Variants of a nanobody at the F26 face of an HpaII family restriction endonuclease

F26 is the residue that gives this site its character. It is a broad aromatic side chain on a strand of the target, an HpaII family restriction endonuclease from Sphingobacteriaceae, and the sequence studied may be one domain of the whole protein. Restriction endonucleases cut DNA at short recognition sequences. Around F26 the target offers mostly nonpolar side chains, among them M7, L11, L14, I16, I18, L59 and L74. Charge is sparser, with E22 and E27 on the acidic side and K36 and K61 on the basic side.

The binder was a nanobody, a single antibody domain that meets its target mainly through three loops, CDR1, CDR2 and CDR3. Residues are numbered sequentially along each chain, not by an antibody scheme. Structures and outcomes alike were computed: they express how good an interface was predicted to be, and no experiment stands behind them.

Target sequence: MYIFVTMLQGLKALYIVIRNGEAICFETNLRAFVRKFEEIEGESRNFDFFYRKFKRERLFKLTLSGKEYTFQKLL
Starting binder sequence: EVQLVESGGGLVQPGGSLRLSCAASGRTSSVAIYGWFRQAPGKGRELVASILAKRPQTYYPDSVEGRFTISRDNAKRMVYLQMNSLRAEDTAVYYCAALVFDPNYIPSDYWGQGTQVTVSS

Modelled complex:
Amino acid sequence: MYIFVTMLQGLKALYIVIRNGEAICFETNLRAFVRKFEEIEGESRNFDFFYRKFKRERLFKLTLSGKEYTFQKLL
Amino acid sequence: EVQLVESGGGLVQPGGSLRLSCAASGRTSSVAIYGWFRQAPGKGRELVASILAKRPQTYYPDSVEGRFTISRDNAKRMVYLQMNSLRAEDTAVYYCAALVFDPNYIPSDYWGQGTQVTVSS
């Protein structure tokens, strides 16, 4: 059973990425999220990769240039 | 565990400004995101601003974009909401909130008790 997080009520979606216990970026729109992550970290997978991943998983890990990131769709 | 206490609410005329403060205590180093929410009578709670706890990234919904600014001072463990160009529809109880992830990436949220903002026309 997932714990329901009331802070997220009223949002359509929240995308967040975490590394080493630190939230790196978040957005409420997947295209904006992918663009922001790429701006901050300098590389990323494309939008279609994240779109397909988030249709199957709400949490997944990805290693880019030796750094491990945890991506979550919250809602 | 994180405790949050809001202050700075009050009565203001349309077009006016208010600055809300949120004092955070407890395990604040574990907070990933701080946010301000509001709830008007008879309505659901809605996000009005959020900020990463350790990075400058912010988010605002269209309804407040350009009028509200969230900021923080980690040394003082304070989160702020500057509200400008206030309108009657901004009347609500405003809540400070914190989102925390455990080591298994399970989110939990913490809330203050709220501070009333009334914009009288």

In the starting model, binder residues I33, L52, Q57 and Y59 all touched target F26. R55 of CDR2 formed a salt bridge with target E22, and K54 lay beside the same glutamate. From CDR3, F101 reached target I16, I18, Q72 and L74, while Y105 covered I18, L59 and T70. Each variant below was compared with the parent sequence, meaning the best design up to that point.

The first variant carried P107R, in CDR3. Binding of this binder to the target, given P107R, was predicted to drop. P107 had rested against target V5; R107 only grazed I3, V5 and L74. Elsewhere, F101 lost L74 and Y105 lost I18. A charged side chain probably suited these nonpolar neighbors less well in this pose. The starting sequence remained the parent.

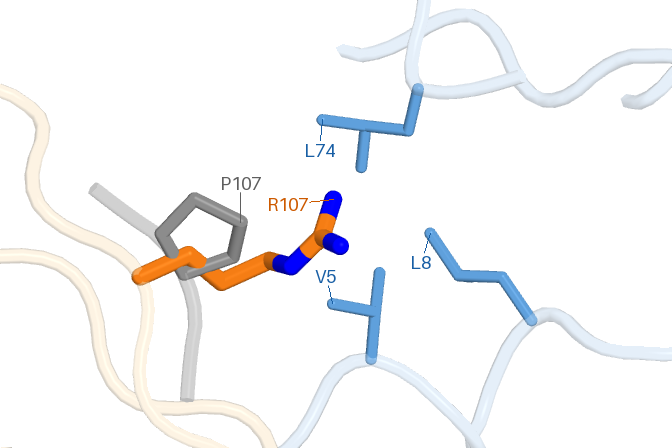
Close-up of P107R, with the old side chain in gray, the new one in orange and target residues V5, L8 and L74 in blue. Dashes in these pictures mark polar contacts in a single prediction; only those that persist from model to model count as bonds in the text.

The next variant carried S50F, in CDR2. What happened to predicted binding with S50F was that it went up. S50 had only brushed target F26, whereas F50 lay against both L14 and F26. Y59 also gained L11, and Y105 gained K61 while losing L59 and its hydrogen bond to T70; I33 let go of F26. The likely benefit was a large aromatic side chain meeting a nonpolar surface that serine hardly used. S50F was carried forward into the parent sequence.

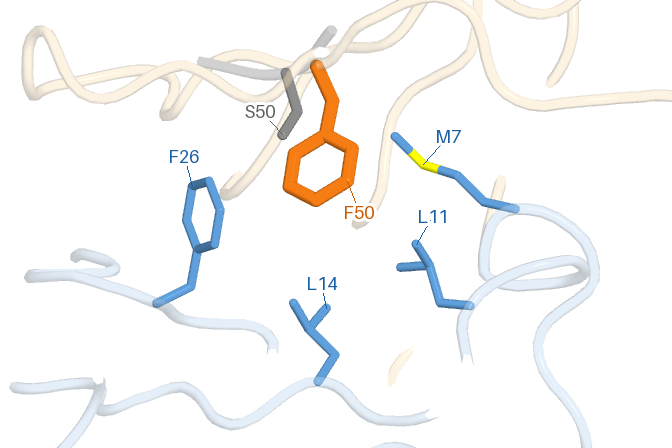
Close-up of S50F with target residues M7, L11, L14 and F26.

Y59N changed another CDR2 residue. Carrying Y59N, the binder was predicted to be a far weaker one than the parent sequence. Y59 had covered target L11, F26 and T28. N59 kept only F26 and added a hydrogen bond to E27. I33 regained F26, but Y105 lost I18, K61 and T70. The small polar side chain presumably could not replace the aromatic surface of tyrosine, even with a new hydrogen bond. The parent was unchanged.

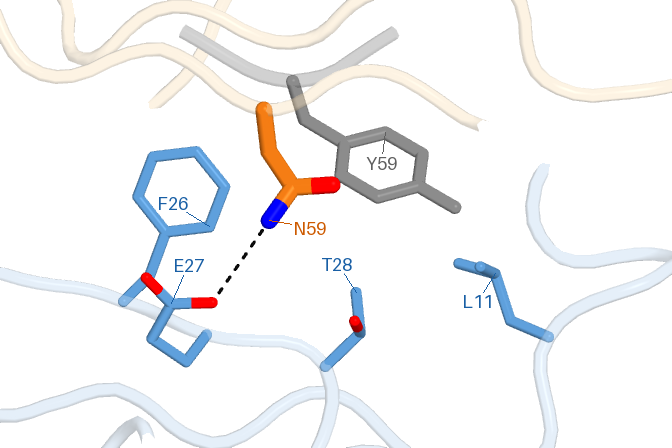
Close-up of Y59N with target residues L11, F26, E27 and T28.

D109M altered the far end of CDR3. For D109M, predicted binding to the target was about steady. D109 had touched V5 and M7 in the starting model but held no lasting contact in the current parent; M109 lay against target F4. I33 regained F26, P107 gained L74, and the backbone of framework residue G44 formed a hydrogen bond to Q9, while L52 lost A23. The contacts do not show why these gains brought no clear advantage. The parent was kept.

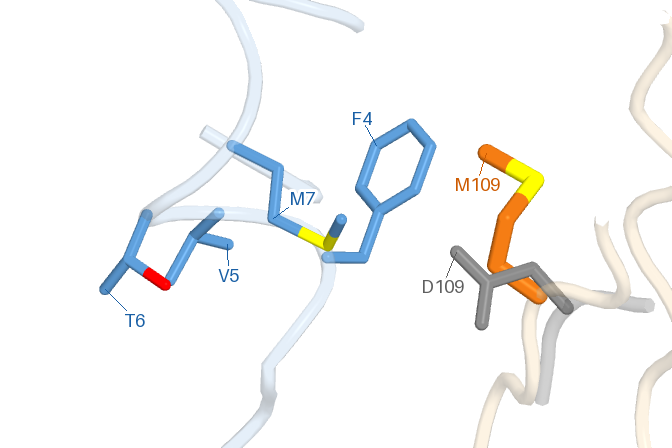
Close-up of D109M with target residues F4, V5, T6 and M7.

L52I exchanged one branched nonpolar side chain in CDR2 for another. Binding of this binder to the target, given L52I, was predicted to drop. L52 had touched target A23 and F26; I52 kept both and added C25. Around it, the salt bridge to E22 passed from R55 to K54, and Y105 lost K61. Leucine and isoleucine are so alike in size and polarity that these contacts do not clearly explain the result. L52 stayed in the parent.

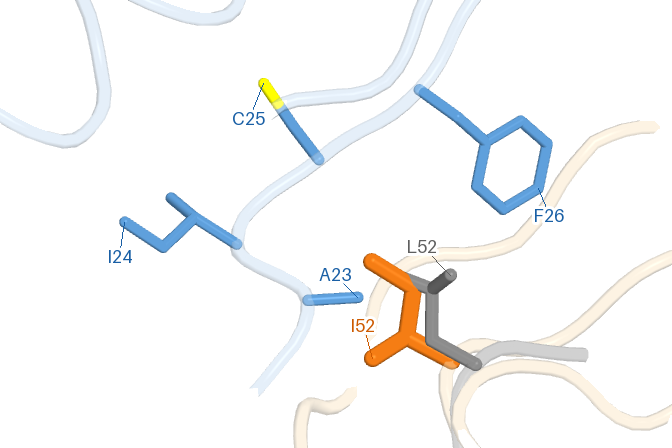
Close-up of L52I with target residues A23, I24, C25 and F26.

P103Q lay within CDR3. What happened to predicted binding with P103Q was that it went up. Neither P103 nor Q103 held a lasting contact with the target, so any effect was probably indirect. F50 gained M7, and Y105 regained L59 and its hydrogen bond to T70 while losing K61 as a packing partner. Why a residue out of reach should bring this about is not visible in the contacts. P103Q joined S50F in the parent sequence.

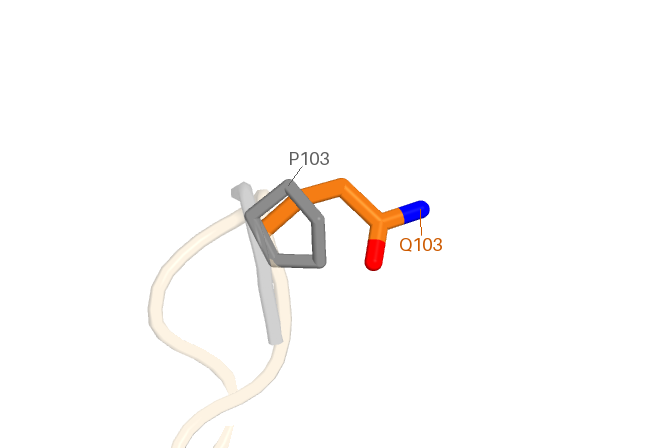
Close-up of P103Q, where no target residue is close enough to be drawn.

Three CDR2 substitutions came together in L52V/K54S/R55N. Carrying them, the binder was predicted to be far weaker than the parent sequence. V52 touched target A23 and F26, where L52 had touched F26. S54 stayed near E22 and its side chain formed a hydrogen bond to the backbone of A23. R55 had contacted I24 and formed a salt bridge with E22; N55 had only a hydrogen bond to the backbone of I24. The pose shifted, with I33 leaving M7 and I16 for F4, F37 gaining F4, R45 gaining M7, and F50 losing M7. Removing two positive charges near a glutamate may have contributed, but the three effects cannot be separated. The parent was unchanged.

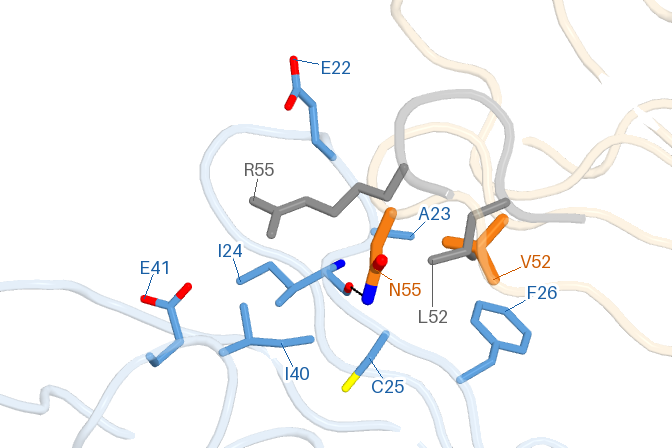
Close-up of L52V and R55N with target residues E22, A23, I24, C25, F26, I40 and E41.

Y105F removed a single hydroxyl group from CDR3. For Y105F, predicted binding to the target was about steady. Y105 had touched I18, L59 and T70, with hydrogen bonds to K61 and T70. F105 kept all three packing contacts, lost those hydrogen bonds, and showed one from its backbone to Q72. The retained aromatic ring probably did enough to offset the missing hydroxyl. Y105 stayed in the parent.

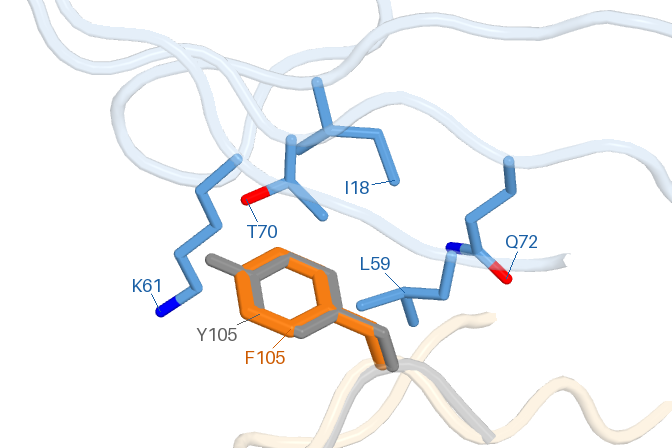
Close-up of Y105F with target residues I18, L59, K61, T70 and Q72.

V31I/F101M/P107R joined one CDR1 substitution to two in CDR3. Binding of this binder to the target, given all three, was predicted to rise. Residue 31 held no lasting contact before or after. F101 had covered I16, I18, Q72 and L74; M101 lay against I18, G21 and E22. P107 had rested on V5, while R107 only grazed M1, Y2 and I3. The pose shifted: F50 exchanged M7 for L14, L99 gained F4, N104 gained I18, I33 lost M7, and Y105 lost I18. P107R alone had been predicted to weaken an earlier parent, so its effect may depend on its surroundings, and no single substitution here can claim the gain. All three were carried forward.

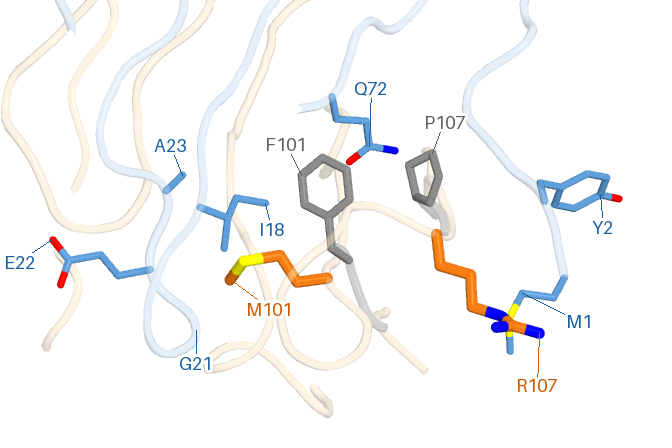
Close-up of F101M and P107R with target residues M1, Y2, I18, G21, E22, A23 and Q72.

R55Y returned to the CDR2 arginine. What happened to predicted binding with R55Y was that it went down. R55 had touched I24 and formed a salt bridge with E22. Y55 touched E22, A23 and I24 and formed a hydrogen bond to E22, and L52 gained A23 and I24. In CDR3, N104 lost I18 and its hydrogen bond to the backbone of N20. The likely cost was the positive charge, which neutral tyrosine cannot supply opposite a glutamate. R55 stayed in the parent.

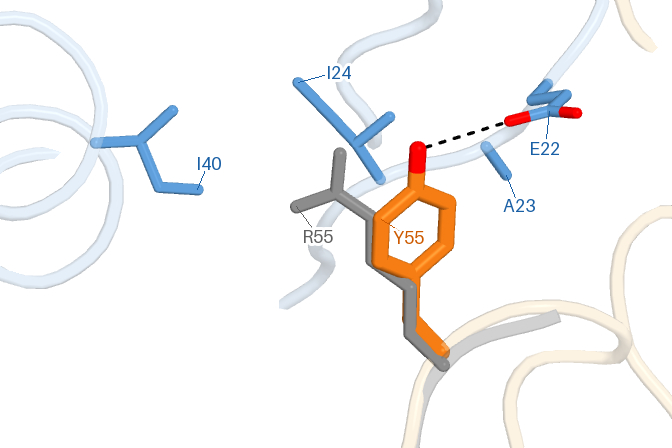
Close-up of R55Y with target residues E22, A23, I24 and I40.

T58N/M101Y/I106V combined one CDR2 substitution with two in CDR3. Carrying them, the binder was predicted to be weaker than the parent sequence. Both T58 and N58 merely grazed F26. M101 had touched I18, G21 and E22; Y101 kept G21 alone, with a hydrogen bond to its backbone. V106 kept L74 and a backbone hydrogen bond to Q72 but lost I16, consistent with its smaller side chain. Y105 gained Q72, K54 lost E22, and N104 lost its hydrogen bond to N20. The combination does not show which substitution mattered most. The parent stood.

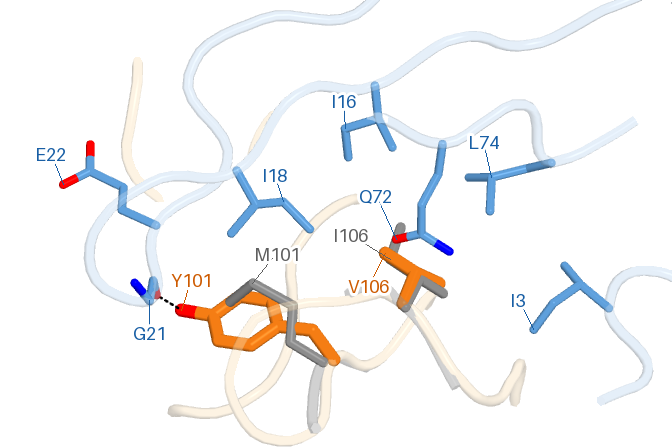
Close-up of M101Y and I106V with target residues I3, I16, I18, G21, E22, Q72 and L74.

I33F/Q57M/R107D touched all three loops. For this variant, predicted binding to the target was lower. I33 had reached I16 and F26, but F33 kept only I16. M57 held the contacts of Q57 with C25, F26 and K36 but gave up its hydrogen bond to the backbone of F26, as its side chain lacks the polar amide. D107 grazed M1, Y2 and I3 just as R107 had. L52 gained A23 and M101 lost E22. Responsibility cannot be divided among the three. The parent was kept.

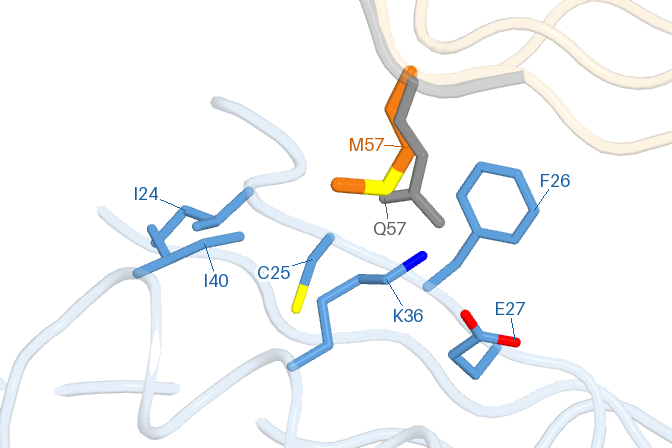
Close-up of Q57M with target residues I24, C25, F26, E27, K36 and I40.

K54R replaced one positively charged CDR2 residue with another. Binding of this binder to the target, given K54R, was predicted to stay about level. Both K54 and R54 lay against E22, and the only other change was L99 moving from F4 to I3. Keeping the positive charge beside the glutamate plausibly accounts for the similarity. K54 stayed in the parent.

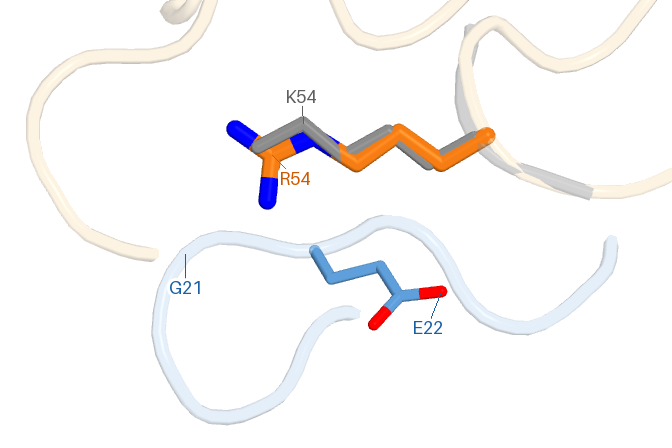
Close-up of K54R with target residues G21 and E22.

N104D placed a negative charge in CDR3. What happened to predicted binding with N104D was that it stayed nearly put. N104 had touched I18 and formed hydrogen bonds to the backbones of N20 and G21. D104 instead formed a salt bridge with K61 and a backbone hydrogen bond to T70, while M101 lost E22. One set of polar contacts may have made up for the other. N104 was retained.

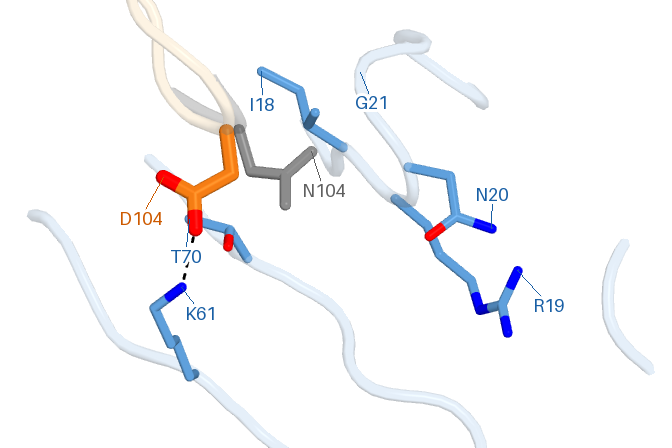
Close-up of N104D with target residues I18, R19, N20, G21, K61 and T70.

F50M revisited the CDR2 position that had earlier changed from serine. Carrying F50M, the binder was predicted to be about as strong as the parent sequence. F50 had touched L11, L14 and F26; M50 kept L14 and F26. Methionine is also sizable and nonpolar, which probably let it serve nearly as well. F50 remained in the parent.

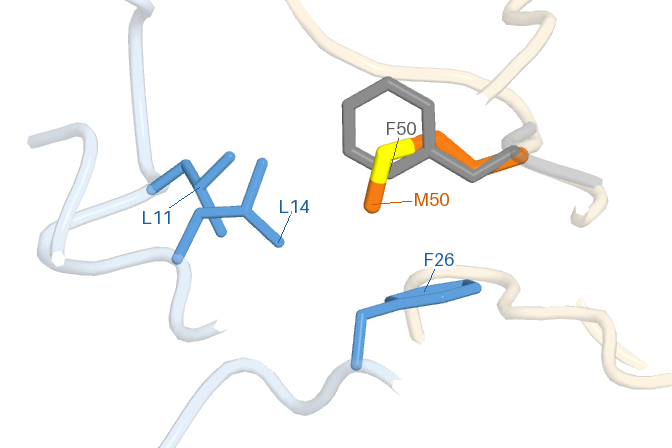
Close-up of F50M with target residues L11, L14 and F26.

M101Y now appeared on its own. For M101Y, predicted binding to the target was lower. Y101 kept G21 but lost the contacts M101 had made with I18 and E22. Y105 gained Q72 and I106 gained I18, while N104 lost I18 and its hydrogen bond to N20. Methionine's flexible, nonpolar side chain seemingly suited this spot better than tyrosine. It also makes M101Y a plausible contributor to the weaker triple variant, though not its sole cause. M101 was kept.

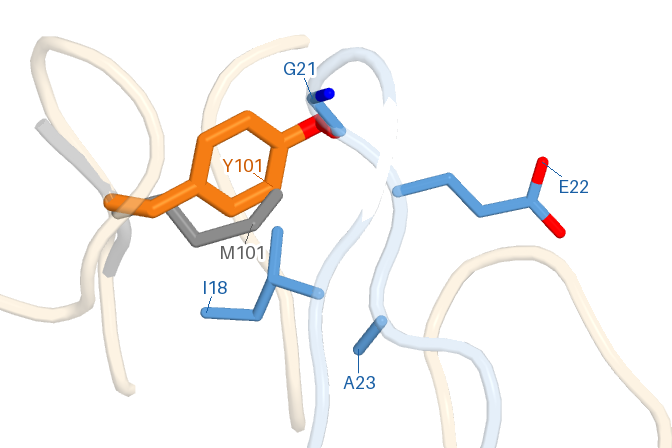
Close-up of M101Y with target residues I18, G21, E22 and A23.

L99P exchanged two nonpolar residues in CDR3. Binding of this binder to the target, given L99P, was predicted to stay about level. L99 had touched F4; P99 touched I3 and F4. F50 also gained F4 and I106 gained I18, while I33 lost I16. Preserving a nonpolar contact with F4 probably helped keep the balance. The parent was unchanged.

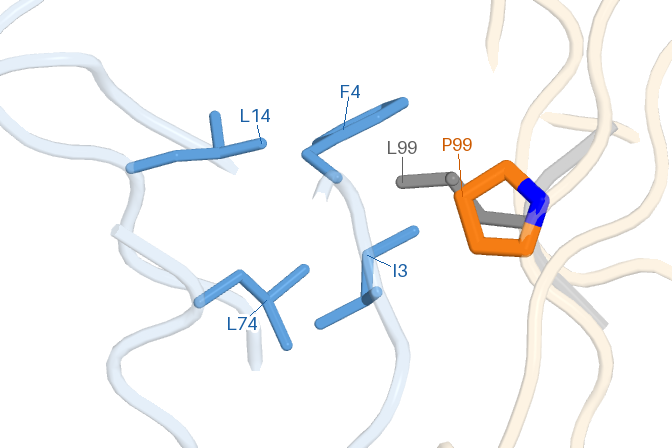
Close-up of L99P with target residues I3, F4, L14 and L74.

A32I/T58D/R107D again spanned all three loops. What happened to predicted binding with these substitutions was that it went down. A32 had grazed I16 and A23, and I32 grazed G21 as well. D58 brushed F26 as T58 had, and D107 kept only slight contact with M1 and I3. L52 gained A23, and R55 formed hydrogen bonds to the backbones of A23 and I24, but M101 lost E22 and N104 lost its hydrogen bond to N20. Two added acidic residues near a site containing E22 may have been unfavorable, though no substitution was isolated. The parent stood.

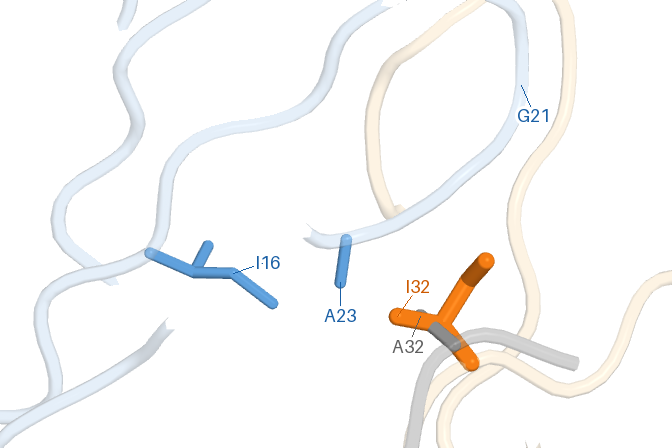
Close-up of A32I with target residues I16, G21 and A23.

Y105N took the aromatic ring away from CDR3 position 105. Carrying Y105N, the binder was predicted to be no clearly different from the parent sequence. In this pose Y105 touched only L59, and N105 did too. L52 gained A23, R55 gained a packing contact with E22, and I106 gained I18, while N104 lost its hydrogen bond to N20. With so little of the tyrosine in use, its size probably mattered less here. Y105 stayed.

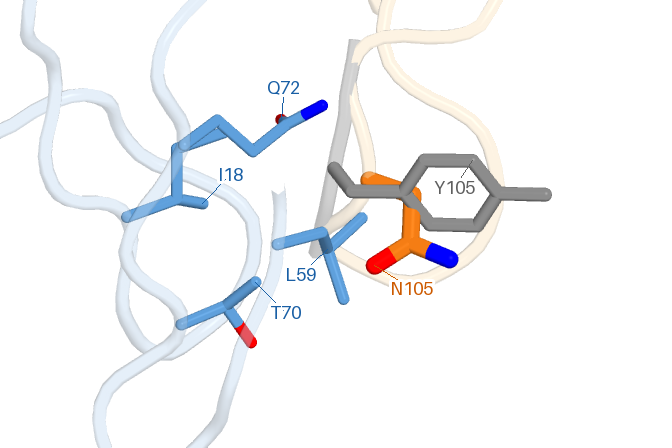
Close-up of Y105N with target residues I18, L59, T70 and Q72.

The best design overall was therefore the parent sequence that carried V31I, S50F, F101M, P103Q and P107R. It was predicted to bind far better than the starting sequence, through an interface modelled with confidence.

Final binder sequence: EVQLVESGGGLVQPGGSLRLSCAASGRTSSIAIYGWFRQAPGKGRELVAFILAKRPQTYYPDSVEGRFTISRDNAKRMVYLQMNSLRAEDTAVYYCAALVMDQNYIRSDYWGQGTQVTVSS

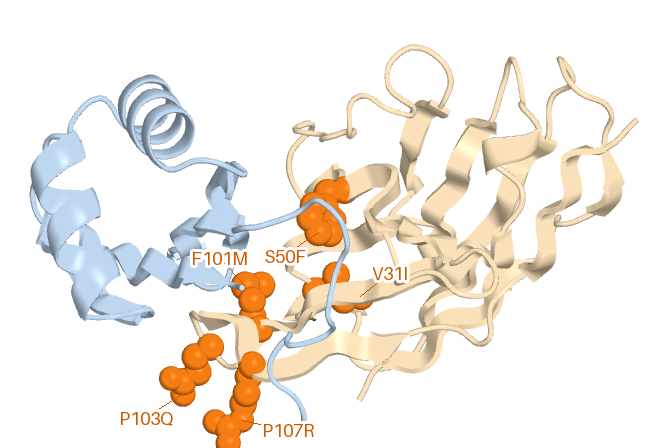
The whole final complex, with the target in pale blue, the binder in pale orange and the side chains that differ from the start as orange spheres.

The predictions favor a binder that covers F26 and its nonpolar neighbors with CDR2 and answers E22 with positive charge. Position 50 wants a large nonpolar side chain: phenylalanine improved on serine, and methionine did about as well as phenylalanine. Position 59 wants tyrosine's aromatic surface, since asparagine brought a large predicted loss. Leucine was favored at position 52, though the reason is unclear. At position 55, arginine's salt bridge with E22 is worth keeping, and at position 54 either lysine or arginine served.

In CDR3, methionine was favored over tyrosine at position 101, while its advantage over phenylalanine was seen only alongside other substitutions. Positions 99, 104, 105 and 109 tolerated the single substitutions tried. Position 103 favored glutamine without touching the target, and arginine at 107 depended on context. Changes at 33, 57, 58 and 106 were tried only in weaker combinations, so their separate effects remain open. What the predictions advise against is trimming the aromatic surface over F26 or giving up the positive charge of R55 facing E22.